The surface that the binder covered on its target, a protein-tyrosine-phosphatase from Pseudomonadota, was built mostly from loops, with a few residues supplied by helices. It mixed histidines, aromatic rings, aliphatic side chains and acidic groups. The binder was a helical minibinder of 71 residues.

Target sequence: MTSVRILFVCTGNICRSPTAEGVARAVFAAAGAGGQVWFDSAGTHAFHVGEAPDPRSQQHALRRGYDLSGLRARQVVPADFADFDWILAADRHNLAMLSAHAVAGSKARPGCMLDWAGRPGEDVPDPYYQGEAGFETVLDDCEDMAAGLLAAWRRGELRQGAT

Starting binder sequence: MSAEEAARAIKEKMKEIRELDEAYKAAGASKPDITSVVLSAADEQAEILKGNEDAIREFKRQYKAFLRANQ

A model of the two together, with the target as the first chain:
């Protein structure tokens, strides 16, 4: 069986979604589930393509032990809807953009990151123009989400029955 | 594209971006909707400038300055 594949999406792929990728990967690795779920991130827009995560995101994440420095921004492409089982948006506006570009018949399930934290209807706020508290909020939200994803994976709920 | 042509294209695109921002604000659009629209216009300009690293760097500088002024 192929591993479950999860794509995190925000607007620029420099703050929220690379943080989600780094946190989720670390949480699964620490739980002995490394390699069981494949994680990636992307943005709805191309403006930051090729850039490393925002230095503030990297700094705050690194203080918690998450090294984001190797990640580079990319834009969501149509192939992502065929390649990923779950595409999880940081906020409802990101989700709306993903839903408008979804490929009919593809396997990807769109949704919001915080649905998996037991907080349906909540957004991960964009920290870009926030003070340091905004970057800590993103990390708290990503840790809650990652814990929820891990629990769901252990219950078999991340598998889509694609067979 | 010459440096002068790139500077004019950037100036025209930044004018368009400010006008979009003002129009969407006047229409009562949400901050995320405004962000999406203005960033889409910025993506268009970055594609036009593709391959001209100096022009792209200057455009991104001006766009980021616009965002700071709009906080």
């Amino acid at each position: 069986m192929t591993s479950v594949r999860i794509l995190f999406v925000c607007t620029g792929n420099i703050c929220r979604s690379p943080t989600a990728e780094g946190v989720a990967r670390a949480v699964f690795a620490a739980a002995g589930a490394g390699g069981q779920v494949w994680f990636d991130s992307a943005g709805t827009h191309a403006f930051h393509v090729g850039e490393a995560p925002d230095p503030r995101s990297q700094q705050h994440a690194l203080r918690r032990g998450y090294d984001l420095s190797g990640l580079r921004a990319r834009q969501v492409v149509p192939a992502d809807f065929a390649d990923f089982d779950w595409i999880l948006a940081a906020d409802r506006h990101n989700l709306a953009m993903l839903s408008a570009h979804a490929v009919a018949g593809s396997k990807a399930r769109p949704g919001c990151m915080l649905d998996w934290a037991g907080r349906p209807g909540e957004d991960v706020p964009d920290p870009y123009y926030q003070g340091e508290a905004g970057f800590e909020t993103v990390l708290d939200d990503c840790e809650d989400m990652a814990a929820g994803l891990l629990a769901a994976w252990r219950r078999g709920e991340l598998r889509q029955g694609a067979t | 594209m010459s440096a002068e042509e790139a500077a004019r294209a950037i100036k025209e695109k930044m004018k368009e971006i400010r006008e979009l921002d003002e129009a969407y604000k006047a229409a009562g659009a949400s901050k995320p909707d405004i962000t999406s629209v203005v960033l889409s216009a910025a993506d268009e300009q970055a594609e036009i400038l593709k391959g001209n690293e100096d022009a792209i760097r200057e455009f991104k500088r001006q766009y980021k300055a616009f965002l700071r002024a709009n906080q």

Every structure and outcome below reflects how a computer model saw the interface, and none was measured in a laboratory. Each mutant carried one edit to the binder and was compared with the reference, meaning the best design up to that point. The first reference was the starting design, which could not be placed reliably on the target.

Lys60Tyr, in the binder's third helix, made computed binding go down. The edit exchanged a flexible, positively charged side chain for an aromatic ring. Neither version had a dependable position on the target, so no contacts could explain the loss, and the starting design remained the reference.

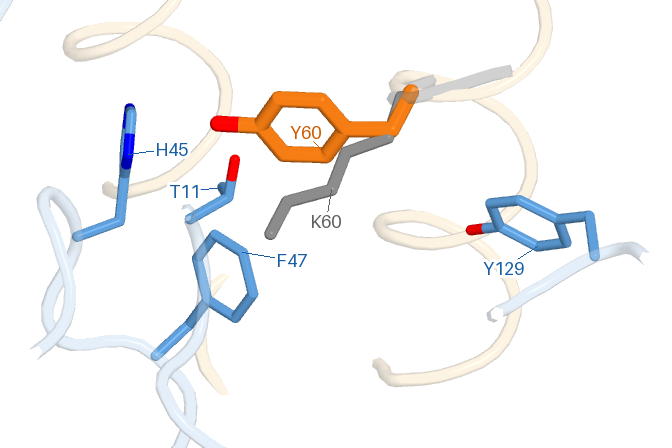
Lys60Tyr, with the old binder laid onto the new pose, showing the old side chain in gray, the new one in orange and target Thr11, His45, Phe47 and Tyr129 in blue. Here and below, any dashes link polar atoms that lie close in one sampled model; the text follows the consensus of the predictions, so the two can differ.

Asp33Val, in the second helix, gave a predicted gain. The previously unplaced binder now took up a defined position, with Val33 resting against the target's His93. A small hydrophobic side chain may have suited that ring better than a carboxylate, which is costly to remove from water. This mutant became the reference.

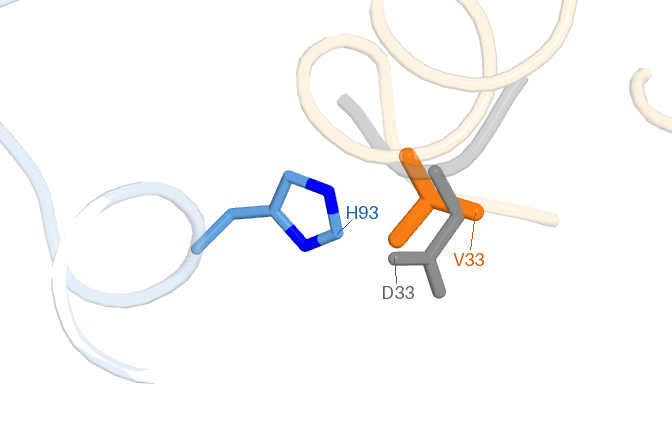
Asp33Val beside the target's His93.

With Asp43His, further along the second helix, predicted binding was much weaker. Asp43 had lain against the target's His45 and Ala46 and hydrogen-bonded to the backbone of Ala46 and Phe47, whereas the mutant had no reliable placement. A carboxylate is a good partner for the backbone NH groups of a loop, and the bulkier histidine probably could not reproduce that fit.

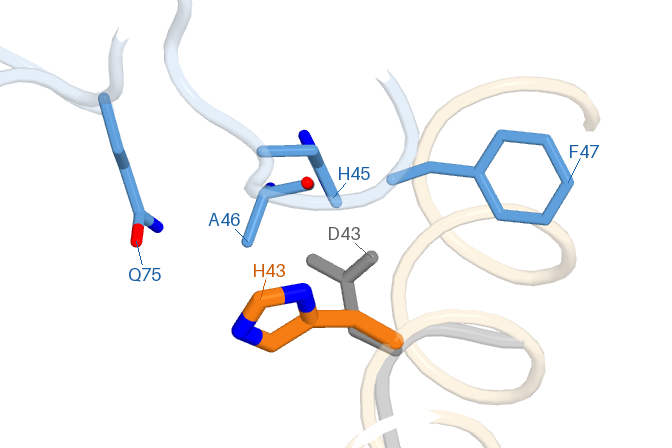
Asp43His laid onto the reference pose, with target His45, Ala46, Phe47 and Gln75.

Ala29Ser, in the loop before the binder's second helix, produced a large predicted loss. Ala29 had made no lasting contact with the target, yet adding a hydroxyl left the binder's position uncertain. The contacts did not explain this result, although a change in the loop's preferred shape was one possibility.

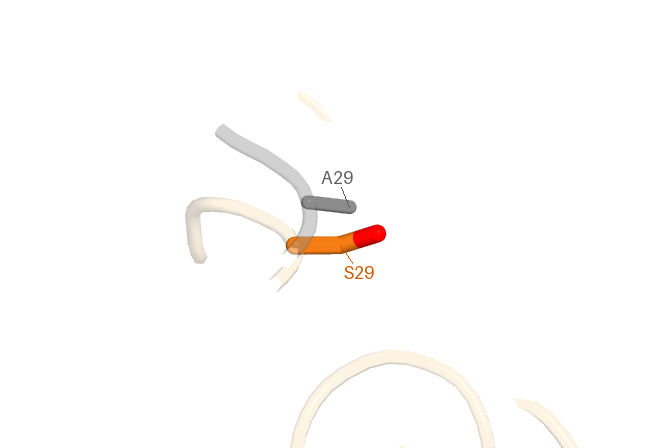
Ala29Ser laid onto the reference pose, with no target residue near enough to draw.

The Ser36His mutant was predicted to bind more weakly. Ser36, in the second helix, had hydrogen-bonded through its backbone to the target's His45, and had both touched and hydrogen-bonded to the target's His93. With histidine there, no clear binding arrangement emerged. Another ring may have been too bulky for a position already flanked by histidines.

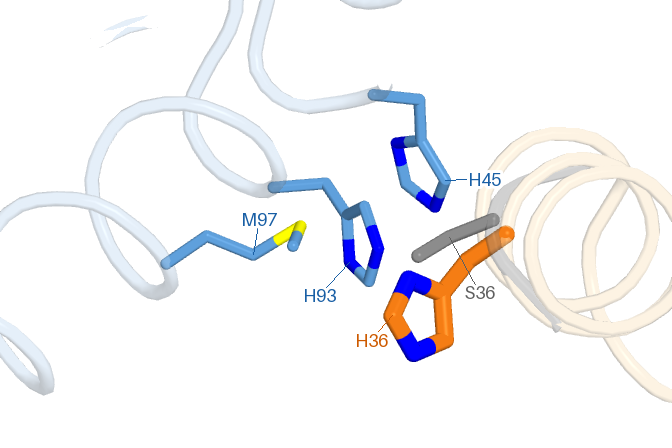
Ser36His with the target's His45, His93 and Met97.

Asp43Asn sent computed binding sharply down. Aspartate's hydrogen bonds to the target backbone at Ala46 and Phe47 gave way to a complex with no dependable geometry. Asparagine is nearly the same size as aspartate, but it is neutral and replaces an accepting oxygen with a donating NH2. The loss therefore suggested that shape alone was insufficient here.

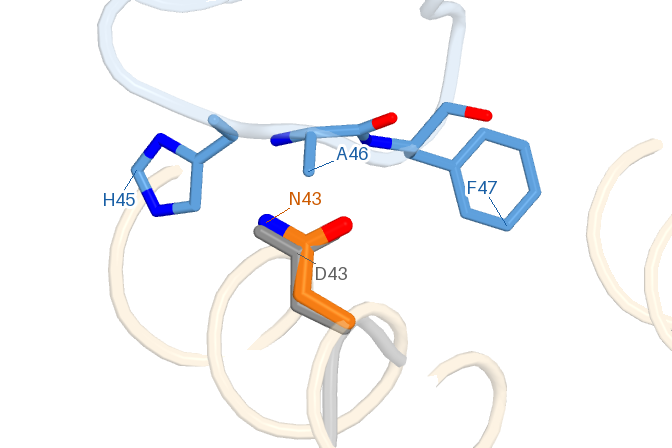
Asp43Asn superimposed on the reference pose, with target His45, Ala46 and Phe47.

Gln71Val, at the binder's C-terminus, left predicted binding about the same. Both the polar glutamine and the hydrophobic valine leaned on the target's Tyr129, so this contact seemed to ask little of side-chain chemistry. The reference kept glutamine.

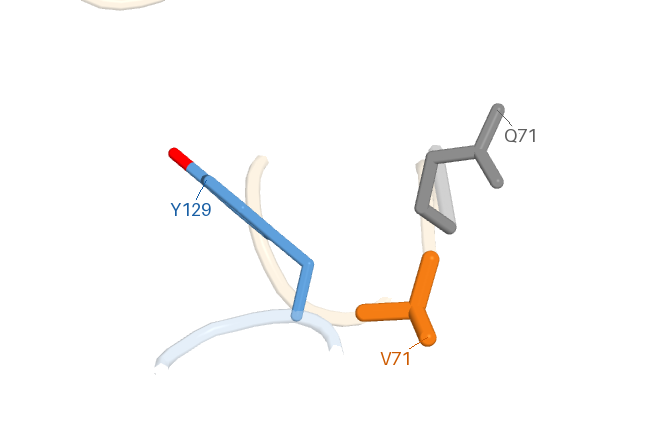
Gln71Val next to the target's Tyr129.

With Asp43Gln, the modelled interface deteriorated greatly. Where aspartate had held the target's loop from His45 to Phe47, glutamine left the binder without a settled position. Glutamine is both longer and uncharged. Together with histidine and asparagine, it pointed to a need for a compact, negatively charged acceptor facing that backbone.

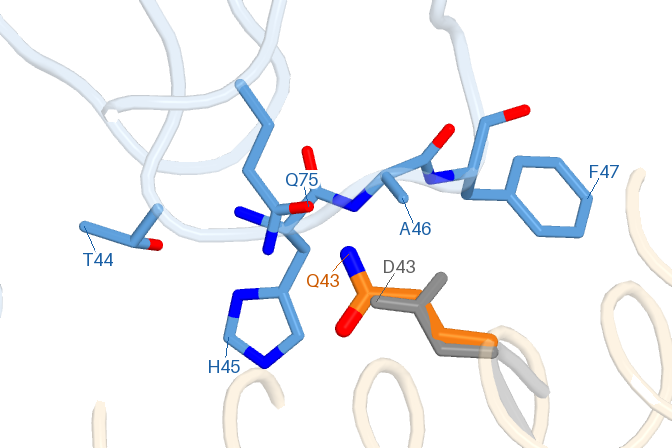
Asp43Gln laid onto the reference pose, with target Thr44, His45, Ala46, Phe47 and Gln75.

Ser36Asp made predicted binding stronger. Asp36 preserved serine's backbone hydrogen bond to the target's His45 and its interactions with His93, while adding a further hydrogen bond to His45 and packing against the target's His45 and Met97. Unlike the histidine tried earlier, a short carboxylate apparently fitted between the target's rings and could accept hydrogen bonds from them. The edit joined Val33 in the reference.

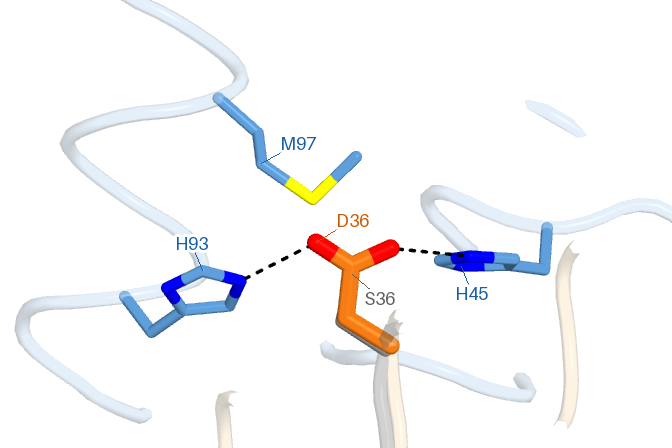
Ser36Asp among target residues His45, His93 and Met97.

Leu39Tyr, one helical turn further on, brought a large predicted loss. Leu39 had sat against the target's His45 and Phe47, but the tyrosine mutant could not be positioned with confidence. In this sequence context, the larger and more rigid side chain may have been hard to accommodate. The reference was unchanged.

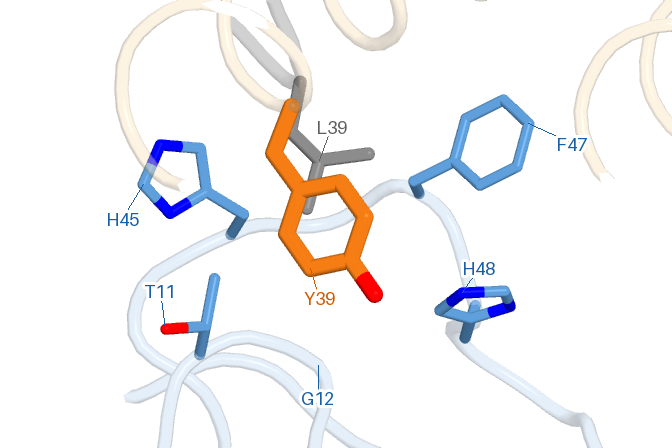
Leu39Tyr with target Thr11, Gly12, His45, Phe47 and His48.

Ala46Leu, also in the binder's second helix, improved the modelled interface. The binder's alanine had had no persistent partner on the target, whereas leucine reached the target's Phe47. The longer aliphatic side chain probably helped shield that aromatic ring from water. Leu46 was carried forward with Val33 and Asp36.

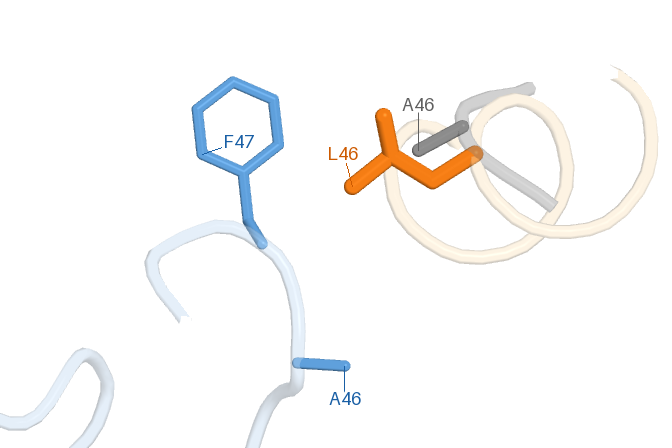
The binder edit Ala46Leu beside the target's own Ala46 and Phe47.

Leu46Phe drove computed binding far down. Leucine had nestled against the target's Phe47, while phenylalanine left the arrangement of the complex in doubt. Hydrophobicity alone did not appear to be enough: alanine seemed too short to reach, and a broad, rigid ring seemed to fit less well than leucine's branched chain.

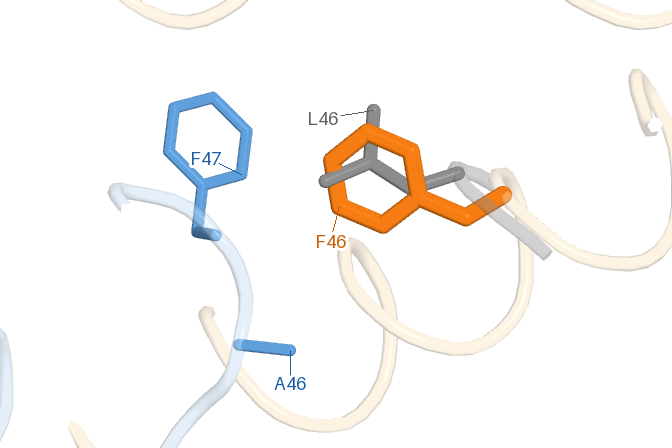
Leu46Phe with the target's Ala46 and Phe47.

The Pro32Asn mutant, altered near the beginning of the second helix, was predicted to bind much more weakly. Like proline, Asn32 touched the target's His93, and it even added a hydrogen bond to the target's Asp91. The contacts thus did not account for the loss. Proline's rigid ring may have helped organize the start of the helix, a role that an extra hydrogen bond could not replace.

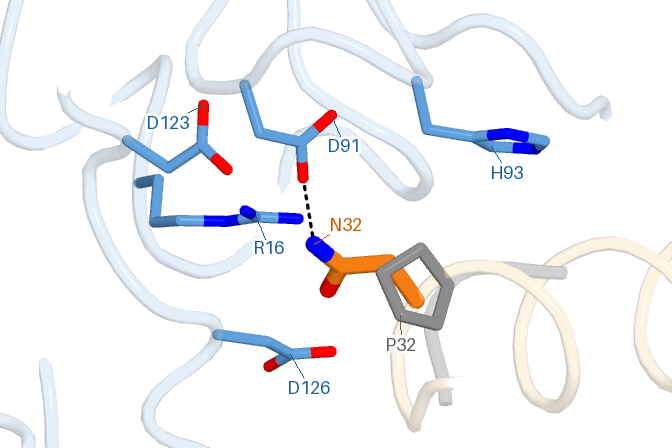
Pro32Asn with target Arg16, Asp91, His93, Asp123 and Asp126.

Leu39Tyr, now made in the reference containing Leu46, gave a predicted gain. Tyr39 retained leucine's contacts with the target's His45 and Phe47, extended to Thr11 and His48, and hydrogen-bonded to His48. Elsewhere, binder Thr35 came to rest on target Thr11, and binder Lys64 on target Phe47. Tyrosine's broad ring and polar tip seemed well suited to this partly aromatic, partly polar patch, and the mutant became the reference.

The same edit had earlier caused a large predicted loss, and the two backgrounds differed only by Ala46Leu. Leu46 may have steadied the helix against the target's Phe47 enough for tyrosine to settle into place. An edit's effect could therefore depend on a residue two helical turns away.

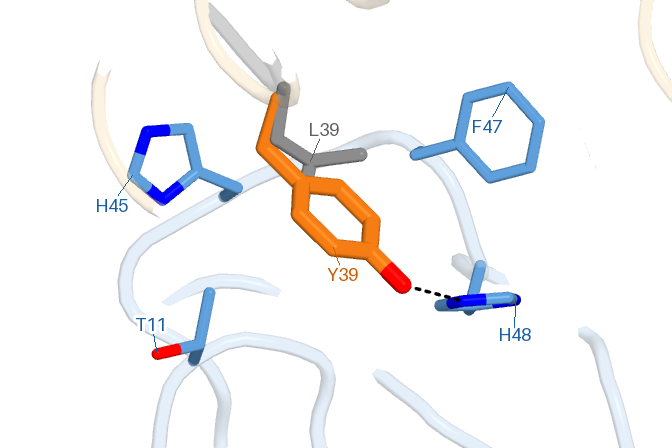
Leu39Tyr with target Thr11, His45, Phe47 and His48.

After Asp36Leu, predicted binding was far weaker. Asp36 had hydrogen-bonded to the target's His45 and His93 and touched Met97, but the leucine mutant found no reliable seat. Leucine branches much as aspartate does, yet its side chain cannot form hydrogen bonds. Across serine, histidine, aspartate and leucine, this position appeared to favor a small polar group, preferably a carboxylate.

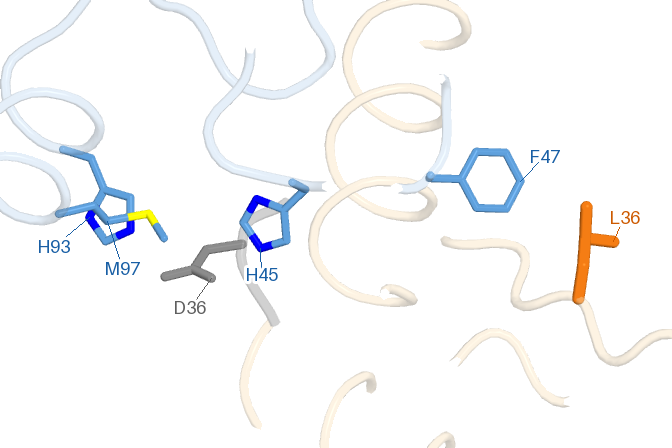
Asp36Leu overlaid on the reference pose, with target His45, Phe47, His93 and Met97.

Tyr39Val caused the modelled interface to deteriorate severely. Val39 touched only the target's His45, giving up tyrosine's contacts with Thr11, Phe47 and His48. Binder Thr35 also parted from target Thr11, binder Lys64 left target Phe47, and the backbone of binder Asp36 lost its hydrogen bond to target His45. Valine was probably too short to span the patch, and its weak preference for helices may have contributed.

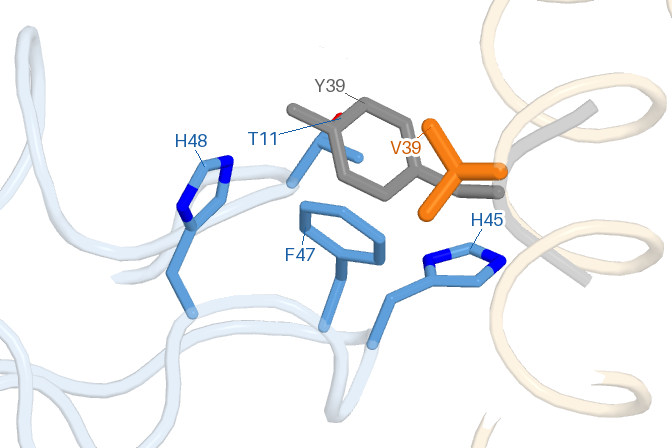
Tyr39Val alongside the target's Thr11, His45, Phe47 and His48.

Phe59Val, in the third helix, lowered computed binding steeply. Phe59 had pressed against the target's Phe47, whereas valine made no consistent contact with the target. Packing between binder Thr35 and target Thr11, and between binder Asp36 and target Met97, disappeared as well. The large ring may have both covered Phe47 and supported the placement of the neighboring helix.

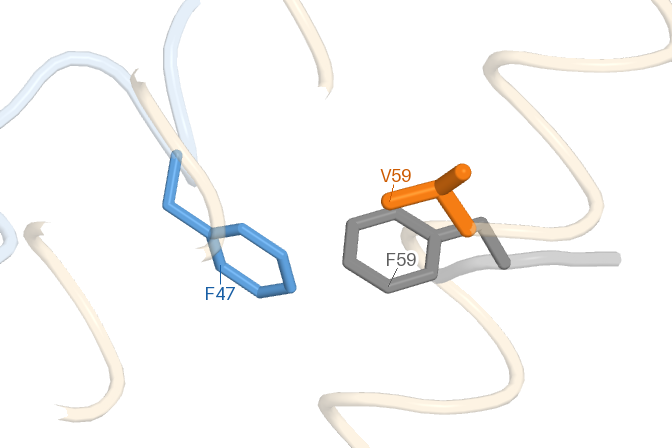
Phe59Val with the target's Phe47.

Gln71Met made no appreciable difference to predicted binding. Glutamine had rested on the target's Tyr129, while methionine only grazed the target's Arg56, Tyr128, Tyr129 and Gln130. As with valine, the identity of the terminal side chain seemed to matter little, and Gln71 stayed.

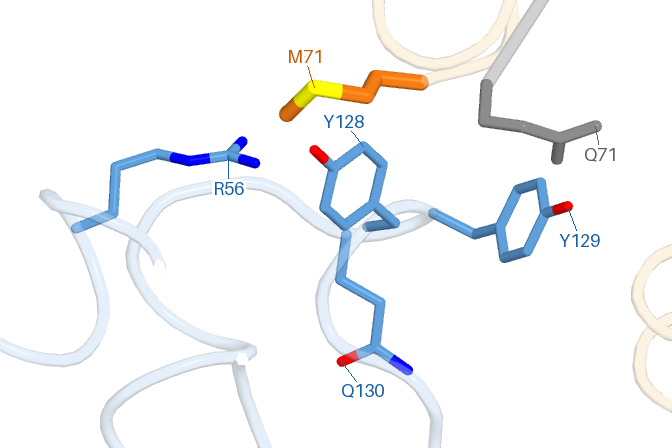
Gln71Met with target Arg56, Tyr128, Tyr129 and Gln130.

The best design of the series combined Asp33Val, Ser36Asp, Leu39Tyr and Ala46Leu. It was predicted to bind far more tightly than the starting design, and its interface was modelled with confidence.

Final binder sequence: MSAEEAARAIKEKMKEIRELDEAYKAAGASKPVITDVVYSAADEQLEILKGNEDAIREFKRQYKAFLRANQ

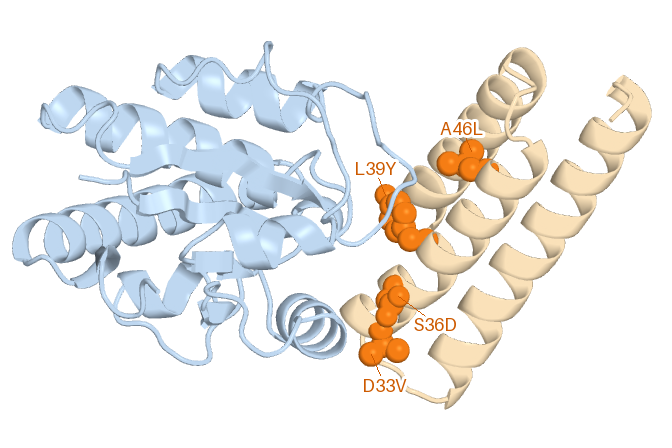
The whole final complex, with the target in pale blue, the binder in pale orange and side chains that differ from the start as orange spheres.

Overall, the predictions favored a binder whose second helix lay along the target's loop from His45 to His48 and reached His93. The polar part of that interface called for short carboxylates, with binder Asp36 bridging the target's His45 and His93, and binder Asp43 meeting the target backbone at Ala46 and Phe47. Near the target's His93, proline was preferred to asparagine at binder position 32, and valine to aspartate at 33, although Val33 was no longer among the contacts in the final complex.

Around the target's Phe47, the predictions favored hydrophobic side chains of particular sizes: leucine at binder position 46, phenylalanine at 59 and, once Leu46 was present, tyrosine at 39. The binder's Ala42, Lys60, Tyr63 and Lys64 also lined that ring. Both lysines formed salt bridges with the target's Glu51, Lys60 hydrogen-bonded to the target backbone at Phe47, and binder Ser40 hydrogen-bonded to target His45. Of these supporting positions, only 60 was edited, with a predicted loss for tyrosine before the binder had a defined placement.

The predictions argued against replacing the binder's Asp43, even with a similar amide, and against histidine or leucine at 36, valine at 39 or 59, phenylalanine at 46 and serine at loop position 29. Terminal position 71 tolerated both alternatives tried. What they favored most was closely fitted packing around the target's Phe47, with compact acidic side chains facing the nearby histidines and loop backbone.